Scientist: The target is the KTSC domain-containing protein from Eurybiavirus: MAAKKHTFDIGTLSSAIDKISMQGSKVFINFSGNEKTYEYSWKPANRDFLSALEGFVKNPESFSLGRFYNDSLRNGDLIQVSV

The starting nanobody, numbered sequentially along its chain, is: QVQLVESGGGLVQAGGSLRLSCAASGNISSPYLVGWYRQTPGSQRELVATIYLDSGGYAGNTNYVDSVKGRFTISGDNAKNTVYLQMSSLKPEDTAVYYCNLQLLIDSPPGNYDYWGQGTQVTVSS

This is the structural model for those sequences.
């Protein structure tokens, strides 16, 4: 069964990220002011990326999505696949 | 603005080694992600390896495509604004133009930007 696609249009909540889409382990990000779609794979370690996004949308002031994105790349939970 | 210059390509026999360099000019915001990609005529660019780097000289996660694991090593020298790809046990199928890509992981608008070098040819003869 194909994994469901989740799309978050978050440009009104985030100054850096316009949209994130997820399907299975695939993550697609569009950044503000940039037409490119960046593709990543998510490697579960401690925390589901989907749960983090749902938390951000619920309470954007208490959660830094940009820092979470950077930390995920730093520790290998999020791995760039293509640009 | 950031400019990238790749070097270190050339002709080498199978089993040989080469070290590619990607030198960045300008002031680079931390953190950033550097990737080596390669391309043969008629194909799309293929990711080879990535490295996460920050301002303290800390190298974060590295990642490799399966076909180069154990043979290629990506590393950074933050003091020189340079990233290396050490290639060992080279095979004819590694023949390609190698490009470096630097992606700025910025915290504020206008979002992420990436830069590409012009490429360096690697040719591995059988």
């Amino acid at each position: 069964m194909a994994a469901k696609k989740h799309t978050f249009d978050i440009g009104t909540l985030s100054s850096a990220i316009d949209k994130i889409s997820m399907q299975g382990s695939k993550v697609f990000i569009n950044f503000s002011g940039n037409e490119k779609t960046y593709e990543y794979s998510w490697k579960p370690a401690n925390r589901d990326f989907l749960s983090a996004l749902e938390g951000f949308v619920k309470n954007p002031e208490s959660f830094s999505l940009g820092r979470f994105y950077n930390d995920s790349l730093r520790n290998g939970d999020l791995i760039q696949v293509s640009v | 603005q950031v400019q990238l210059v790749e070097s270190g390509g050339g002709l080498v026999q199978a089993g040989g080694s080469l070290r590619l360099s990607c030198a960045a000019s300008g002031n680079i915001s931390s953190p950033y992600l550097v990737g080596w990609y390669r391309q043969t005529p008629g194909s799309q660019r293929e990711l080879v390896a990535t490295i996460y780097l920050d301002s303290g000289g800390y190298a974060g996660n590295t990642n490799y495509v399966d076909s180069v694991k154990g043979r290629f090593t990506i590393s950074g020298d933050n003091a020189k604004n340079t990233v290396y790809l050490q290639m060992s046990s080279l095979k004819p199928e590694d023949t390609a133009v190698y490009y470096c890509n630097l992606q700025l992981l910025i915290d504020s608008p206008p979002g992420n930007y990436d830069y590409w070098g012009q490429g360096t040819q690697v040719t591995v003869s059988s």

Colleague: All the structures and effects on binding here are computed, not measured.

Scientist: Does changing the binder's Pro109 to Phe improve or worsen binding?

Colleague: Neither; the prediction is neutral. This CDR3 position makes no lasting contact with the target as either residue, so the ring has nothing to rest against. The starting design remains the parent, the best so far.

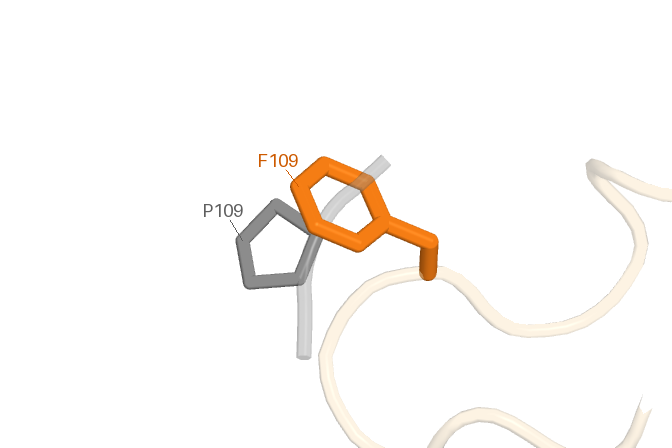
Pro109 to Phe, with the old binder overlaid on the new pose and no target residue near enough to draw; close-ups show old side chains gray, new ones orange and target residues blue. Each close-up shows one of several predicted models, with close polar atoms joined by dashes; the description keeps to bonds found in a majority of the models.

Scientist: Would a mutant changing Asp114 to Lys beat the parent?

Colleague: Probably not; it is predicted to fall far short. Asp114, in CDR3, forms a salt bridge with the target's Lys36 and a hydrogen bond to its Tyr38. Lysine would put two positive charges together, which may explain why the mutant has no reliable placement.

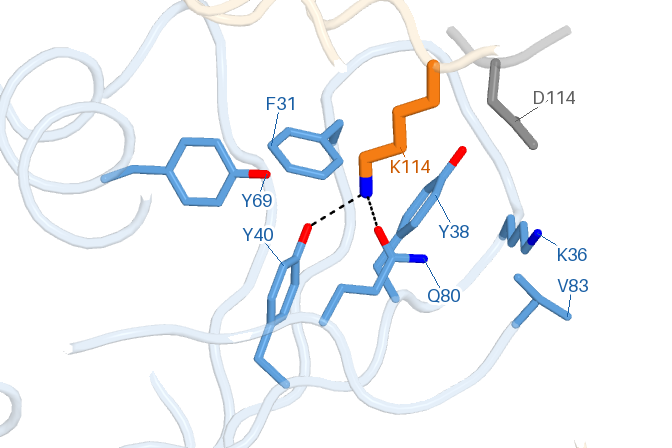
Asp114 to Lys, with target residues including Lys36 and Tyr38.

Scientist: Is the version changing Pro31 to Trp and Leu105 to Tyr a better binder?

Colleague: No, it is predicted to be poorer. Pro31 in CDR1 only grazes the target's Asn70, while Leu105 in CDR3 rests against its helical Tyr69 and Leu73. With both enlarged, the docking becomes uncertain. Crowding is plausible, but neither change can be blamed individually.

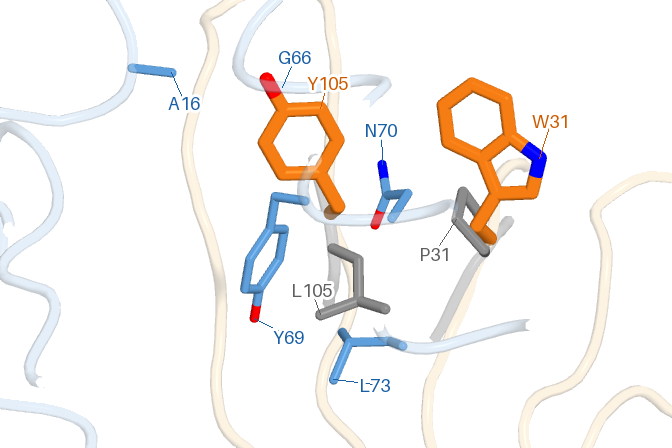
Pro31 to Trp and Leu105 to Tyr, near the target's Tyr69, Asn70 and Leu73.

Scientist: Should Gly111 to Phe be avoided?

Colleague: No, it boosts predicted binding, and this mutant becomes the parent. The CDR3 glycine makes a backbone hydrogen bond with the target's Ser32, whereas phenylalanine lies against Ala16 and Ser32. The binder's Asn112 also gains a backbone hydrogen bond to the target's Tyr38. The added contact surface may outweigh losses at the binder's Gln103 and Trp116.

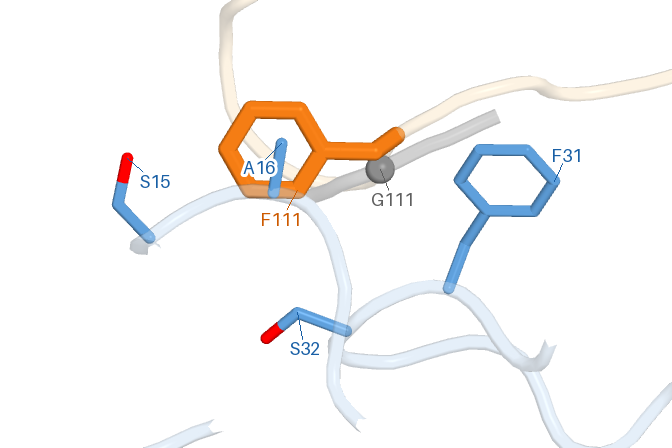
Gly111 to Phe, beside the target's Ala16 and Ser32.

Scientist: Does Pro110 to Phe help or hurt?

Colleague: Neither; it looks neutral in the prediction. Neither residue keeps hold of the target from this CDR3 position. The binder's Leu105 loses contact with the target's Tyr69, and its Asn112 loses the bond to Tyr38, at no evident cost. The parent stays.

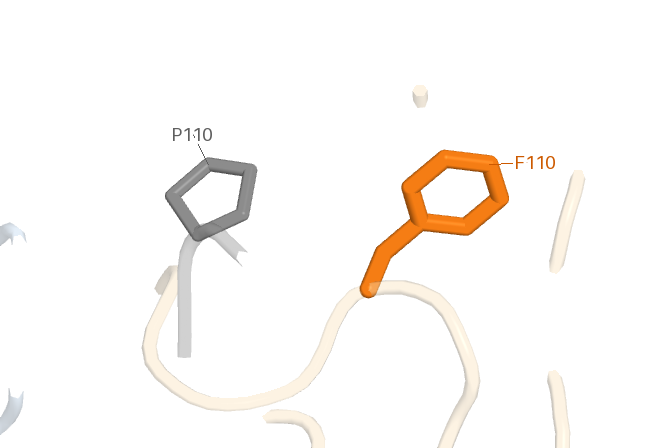
Pro110 to Phe, with the old binder overlaid on the new pose and no target residue in range.

Scientist: If Tyr52 to Ser were built, would it outdo the parent?

Colleague: Probably not; it is expected to bind far more weakly. Tyr52 in CDR2 lies against Leu73 and Arg74 on the target's helix. Serine is presumably too small to cover that surface, and no dependable pose emerges.

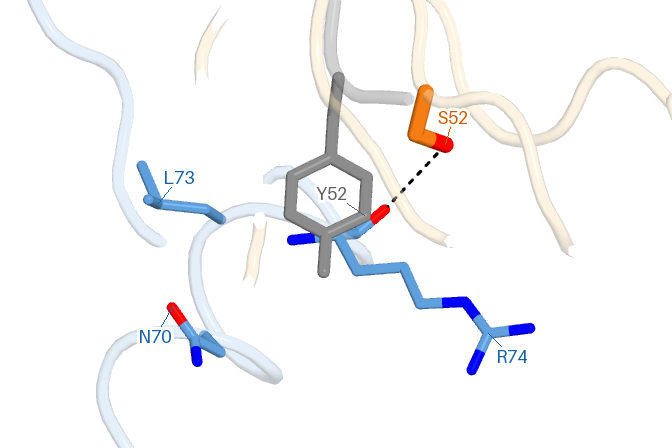
Tyr52 to Ser, facing the target's Asn70, Leu73 and Arg74.

Scientist: Does Pro110 to Arg make a better binder?

Colleague: No, the two are predicted to be on par. Like the proline, the long, charged arginine finds no stable partner on the target, so the parent is unchanged.

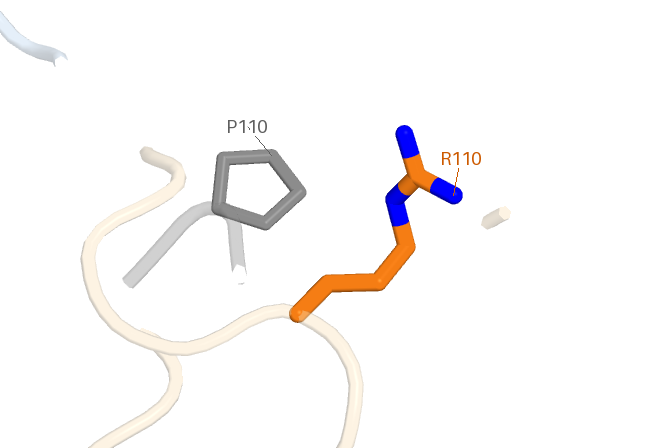
Pro110 to Arg, with the old binder overlaid on the new pose and no target residue close enough to show.

Scientist: Is Asn112 to Phe a change to avoid?

Colleague: No, modelled binding improves, making this the new parent. In CDR3, Asn112 touches the target's Phe31 and hydrogen-bonds to Tyr69 and, through backbone, to Tyr38. Phenylalanine gives up those bonds to nestle against Phe31 and Tyr38, which suggests this aromatic patch suits a nonpolar ring.

The surrounding loop adjusts too. The binder's Leu105 leaves the target's Leu73, reaches Phe31 and gains a backbone hydrogen bond to Asn70. The binder's Pro110 now meets the target's Ser15, while Phe111 lets go of the target's Ala16.

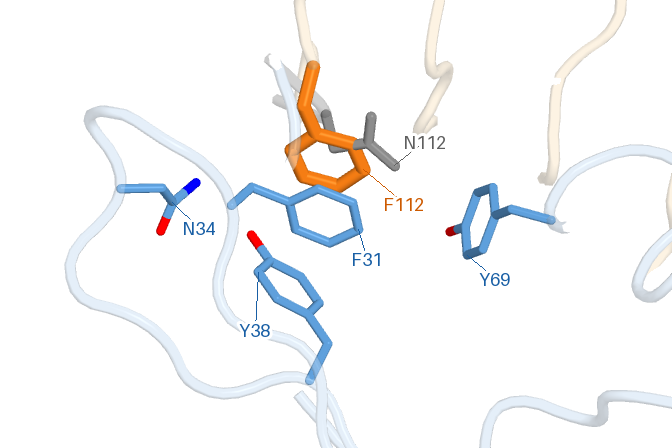
Asn112 to Phe, among the target's Phe31, Asn34, Tyr38 and Tyr69.

Scientist: Does Phe112 to Gly strengthen or weaken binding?

Colleague: It weakens it, by prediction. Glycine makes backbone hydrogen bonds to the target's Asn34 and Tyr38, but has no side chain to cover Phe31 and Tyr38. The binder's framework residues Tyr37 and Leu47 also lose contact with the target's Val83 and Val81. New contacts elsewhere apparently don't compensate, and Phe112 stays.

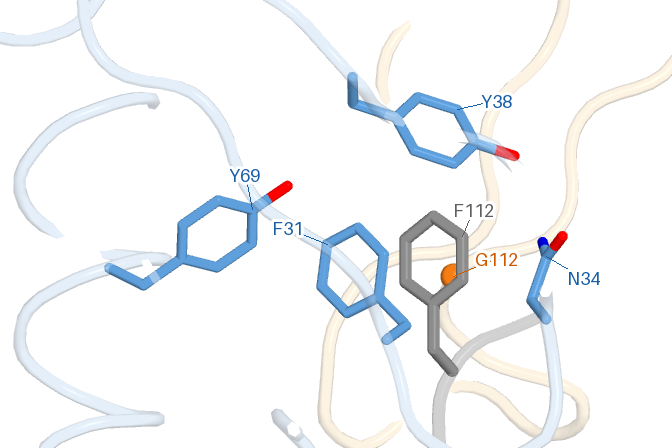
Phe112 to Gly, with the target's Phe31, Asn34 and Tyr38.

Scientist: Would Gln103 to Met beat the parent?

Colleague: Probably not; the prediction puts it far behind. Gln103 in CDR3 leans on the target's Tyr38 and hydrogen-bonds to its Gln80. Methionine is similar in size but lacks the amide, and the pose becomes unreliable, so polarity seems to matter here.

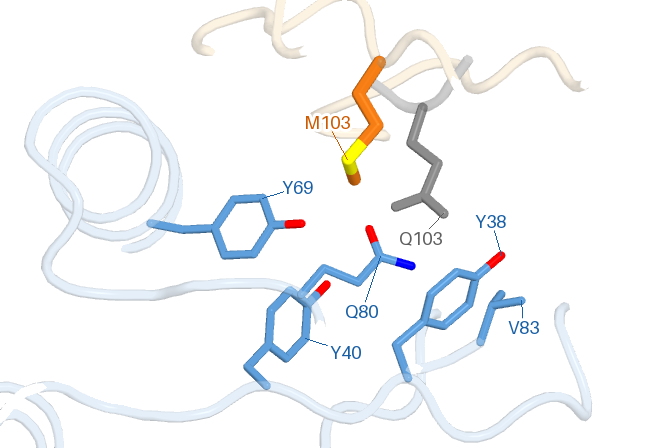
Gln103 to Met, near the target's Tyr38, Tyr40 and Gln80.

Scientist: Is the Leu33 to Ile mutant a better binder?

Colleague: No, it is expected to be poorer. Leu33 in CDR1 presses against the target's Gln80, while isoleucine merely brushes its Leu73. The two are equally large, but isoleucine branches nearer the backbone, so shape is the likely issue.

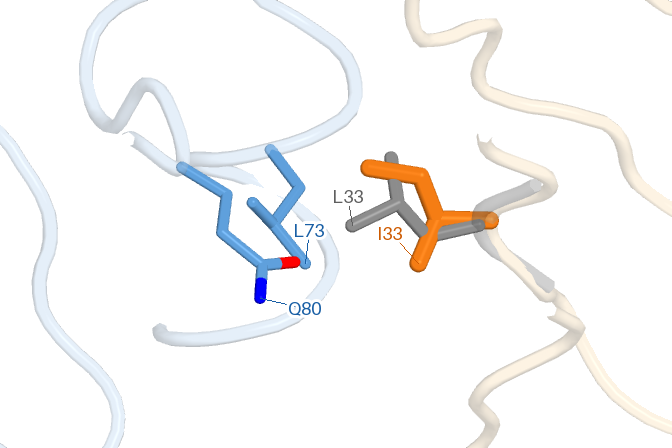
Leu33 to Ile, with the target's Leu73 and Gln80.

Scientist: Should Asp114 to Tyr be avoided?

Colleague: Yes, predicted binding drops sharply. Tyrosine cannot replace the salt bridge to the target's Lys36 and may be too bulky beside its Tyr38, which aspartate both touches and hydrogen-bonds to. No trustworthy placement results. Together with the lysine result, that points to a need for a small acidic residue.

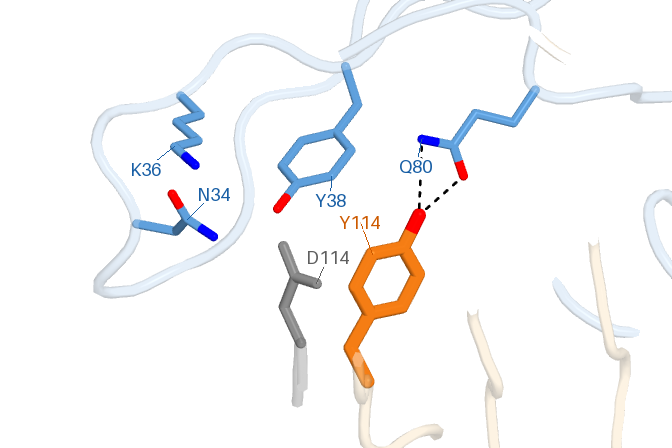
Asp114 to Tyr, near the target's Asn34, Lys36 and Tyr38.

Scientist: Does Leu105 to Asn improve or worsen binding?

Colleague: It worsens it in the prediction. In this parent, Leu105 contacts the target's Ala16, Ile17, Phe31 and Tyr69. Asparagine keeps Tyr69 and the backbone hydrogen bond to Asn70 but loses the rest. A polar amide is probably a poor match for that greasy patch.

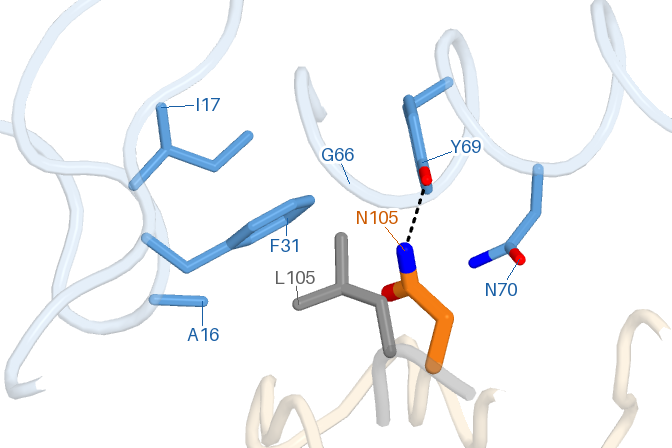
Leu105 to Asn, among the target's Ala16, Ile17, Phe31, Tyr69 and Asn70.

Scientist: Would Asp54 to Glu come out ahead of the parent?

Colleague: Probably not; they are predicted to be even. Both acids form a salt bridge from CDR2 to the target's Arg74, and the longer glutamate also lies along it. Losses elsewhere may offset that, including the backbone hydrogen bond from the binder's Asn61 to the same arginine. Asp54 stays.

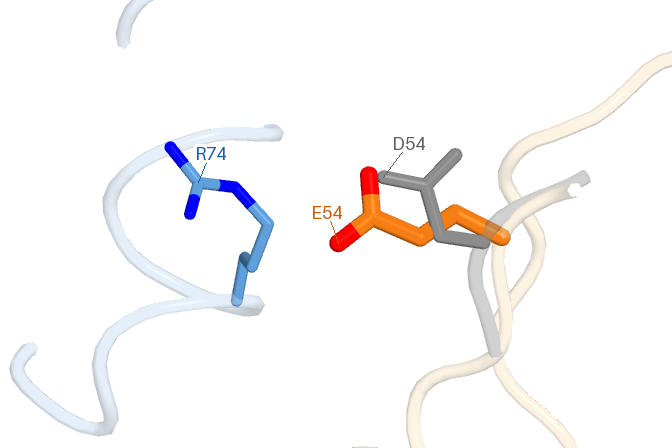
Asp54 to Glu, beside the target's Arg74.

Scientist: Is the mutant with Pro31 to Arg and Gln103 to Leu a better binder?

Colleague: No, it is predicted to be much poorer, and its docking is uncertain. Pro31 skims the target's Arg74, so arginine there could be repelled, and leucine cannot make Gln103's hydrogen bond to the target's Gln80. The latter fits the methionine result, though the two changes can't be separated.

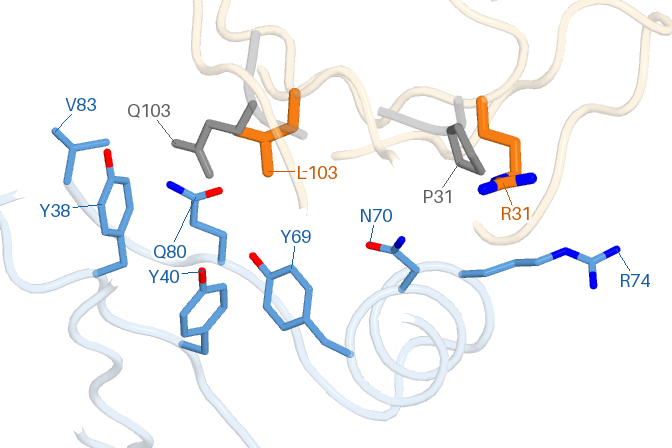
Pro31 to Arg and Gln103 to Leu, with target residues including Tyr38, Arg74 and Gln80.

Scientist: Should we steer clear of Phe112 to Leu?

Colleague: Yes, computed binding drops. Leucine still touches the target's Phe31 and Tyr38, so the contacts alone don't explain it. A broad, flat ring may simply fit these aromatic neighbours better.

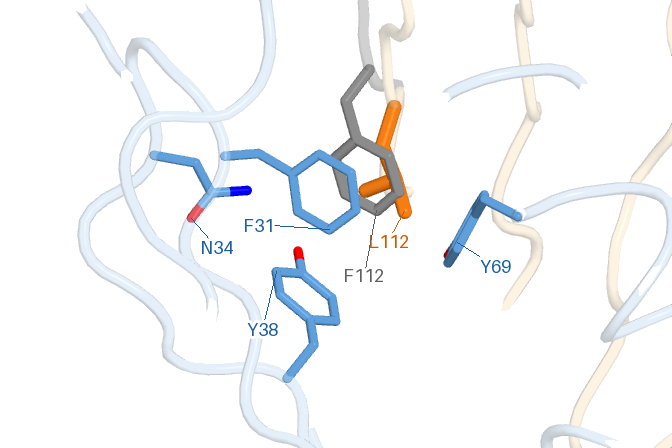
Phe112 to Leu, next to the target's Phe31 and Tyr38.

Scientist: Do Leu33 to Gln and Gln103 to Val together help or hurt?

Colleague: They hurt predicted binding. Gln33 only grazes the target's Leu73 and Gln80, and Val103 has no lasting contact, losing both the target's Tyr38 and the hydrogen bond to Gln80. Both changes loosen the hold on Gln80, so either could be responsible.

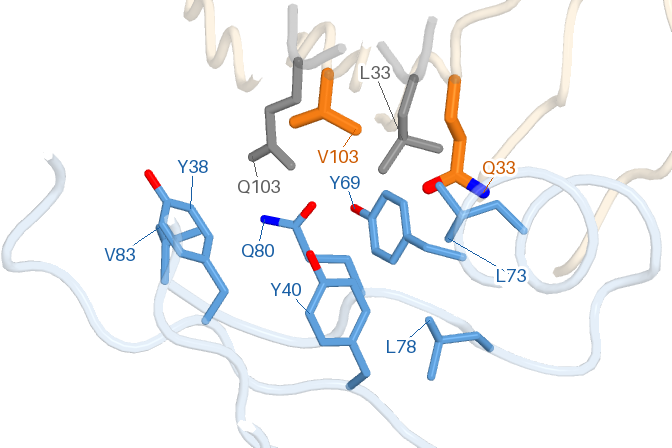
Leu33 to Gln and Gln103 to Val, near the target's Tyr38, Leu73 and Gln80.

Scientist: Would Asp107 to Pro together with Pro110 to Phe beat the parent?

Colleague: Most likely, yes; the predicted gain is large, and both changes are kept. Where Pro110 touched only the target's Ser15, Phe110 makes a backbone hydrogen bond to it and settles against Ala16, Ile17, Leu65, Gly66 and Tyr69. Pro107, like the aspartate, only skims the target around Ser64, Gly66 and Arg67. The binder's Pro31 and Tyr52 gain contacts with the target's Asn70, while its Gln103 and Leu105 give up some packing.

Phe110 alone was neutral in an earlier parent that lacked Phe112. Pro107 may shape CDR3 so the ring can reach this largely nonpolar site, or Phe112 may have prepared the way. Neither change can take sole credit.

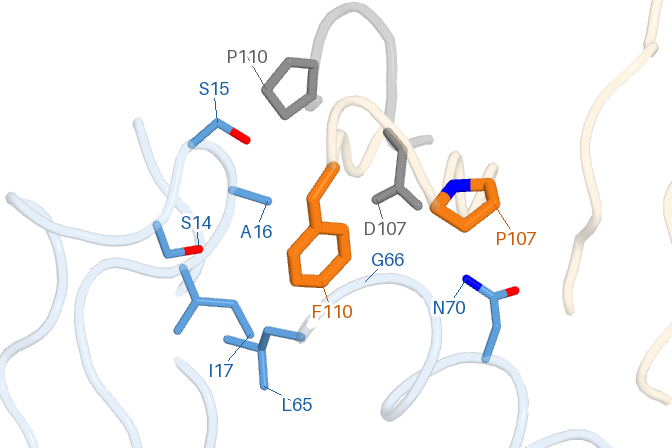
Asp107 to Pro and Pro110 to Phe, with target residues including Ser15, Ala16, Ile17, Leu65 and Gly66.

Scientist: Which design is best overall?

Colleague: That last mutant, which combines Asp107 to Pro, Pro110 to Phe, Gly111 to Phe and Asn112 to Phe. It is predicted to bind far better than the starting design, with a confidently modelled interface.

Its sequence is: QVQLVESGGGLVQAGGSLRLSCAASGNISSPYLVGWYRQTPGSQRELVATIYLDSGGYAGNTNYVDSVKGRFTISGDNAKNTVYLQMSSLKPEDTAVYYCNLQLLIPSPFFFYDYWGQGTQVTVSS

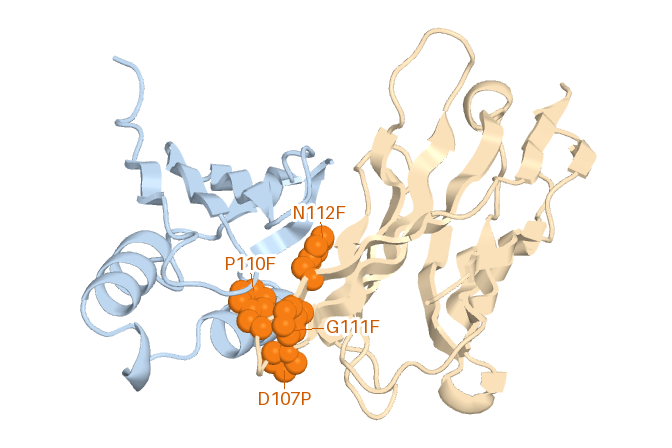
The final complex, with the target pale blue, the binder pale orange and side chains that differ from the start as orange spheres.

Scientist: So what does this target want from a binder?

Colleague: The predictions favor nonpolar CDR3 side chains over the target's hydrophobic surface. The binder's Phe112 covers the target's Phe31 and Tyr38, and Leu105 rests on its Tyr69. Phe110, accompanied by Pro107, occupies the site around the target's Ala16, Ile17 and Leu65. Phe111 helped when introduced, although it makes no steady contact in the final model.

They also favor keeping two polar residues: Gln103, bonded to the target's Gln80, and Asp114, bonded to its Tyr38, though the salt bridge to Lys36 is absent from the final model. Outside CDR3, they favor a large ring at 52 against the target's helix and leucine at 33 against its Gln80. The framework's Tyr37, Leu47, Asn63 and Trp116 line the target's C-terminal end, but were never varied.

They argue against lysine or tyrosine at 114, nonpolar replacements at 103, asparagine at 105, isoleucine at 33, and smaller side chains at 52 or 112. Bulk added where it cannot reach the target, as at 109, brings no predicted gain.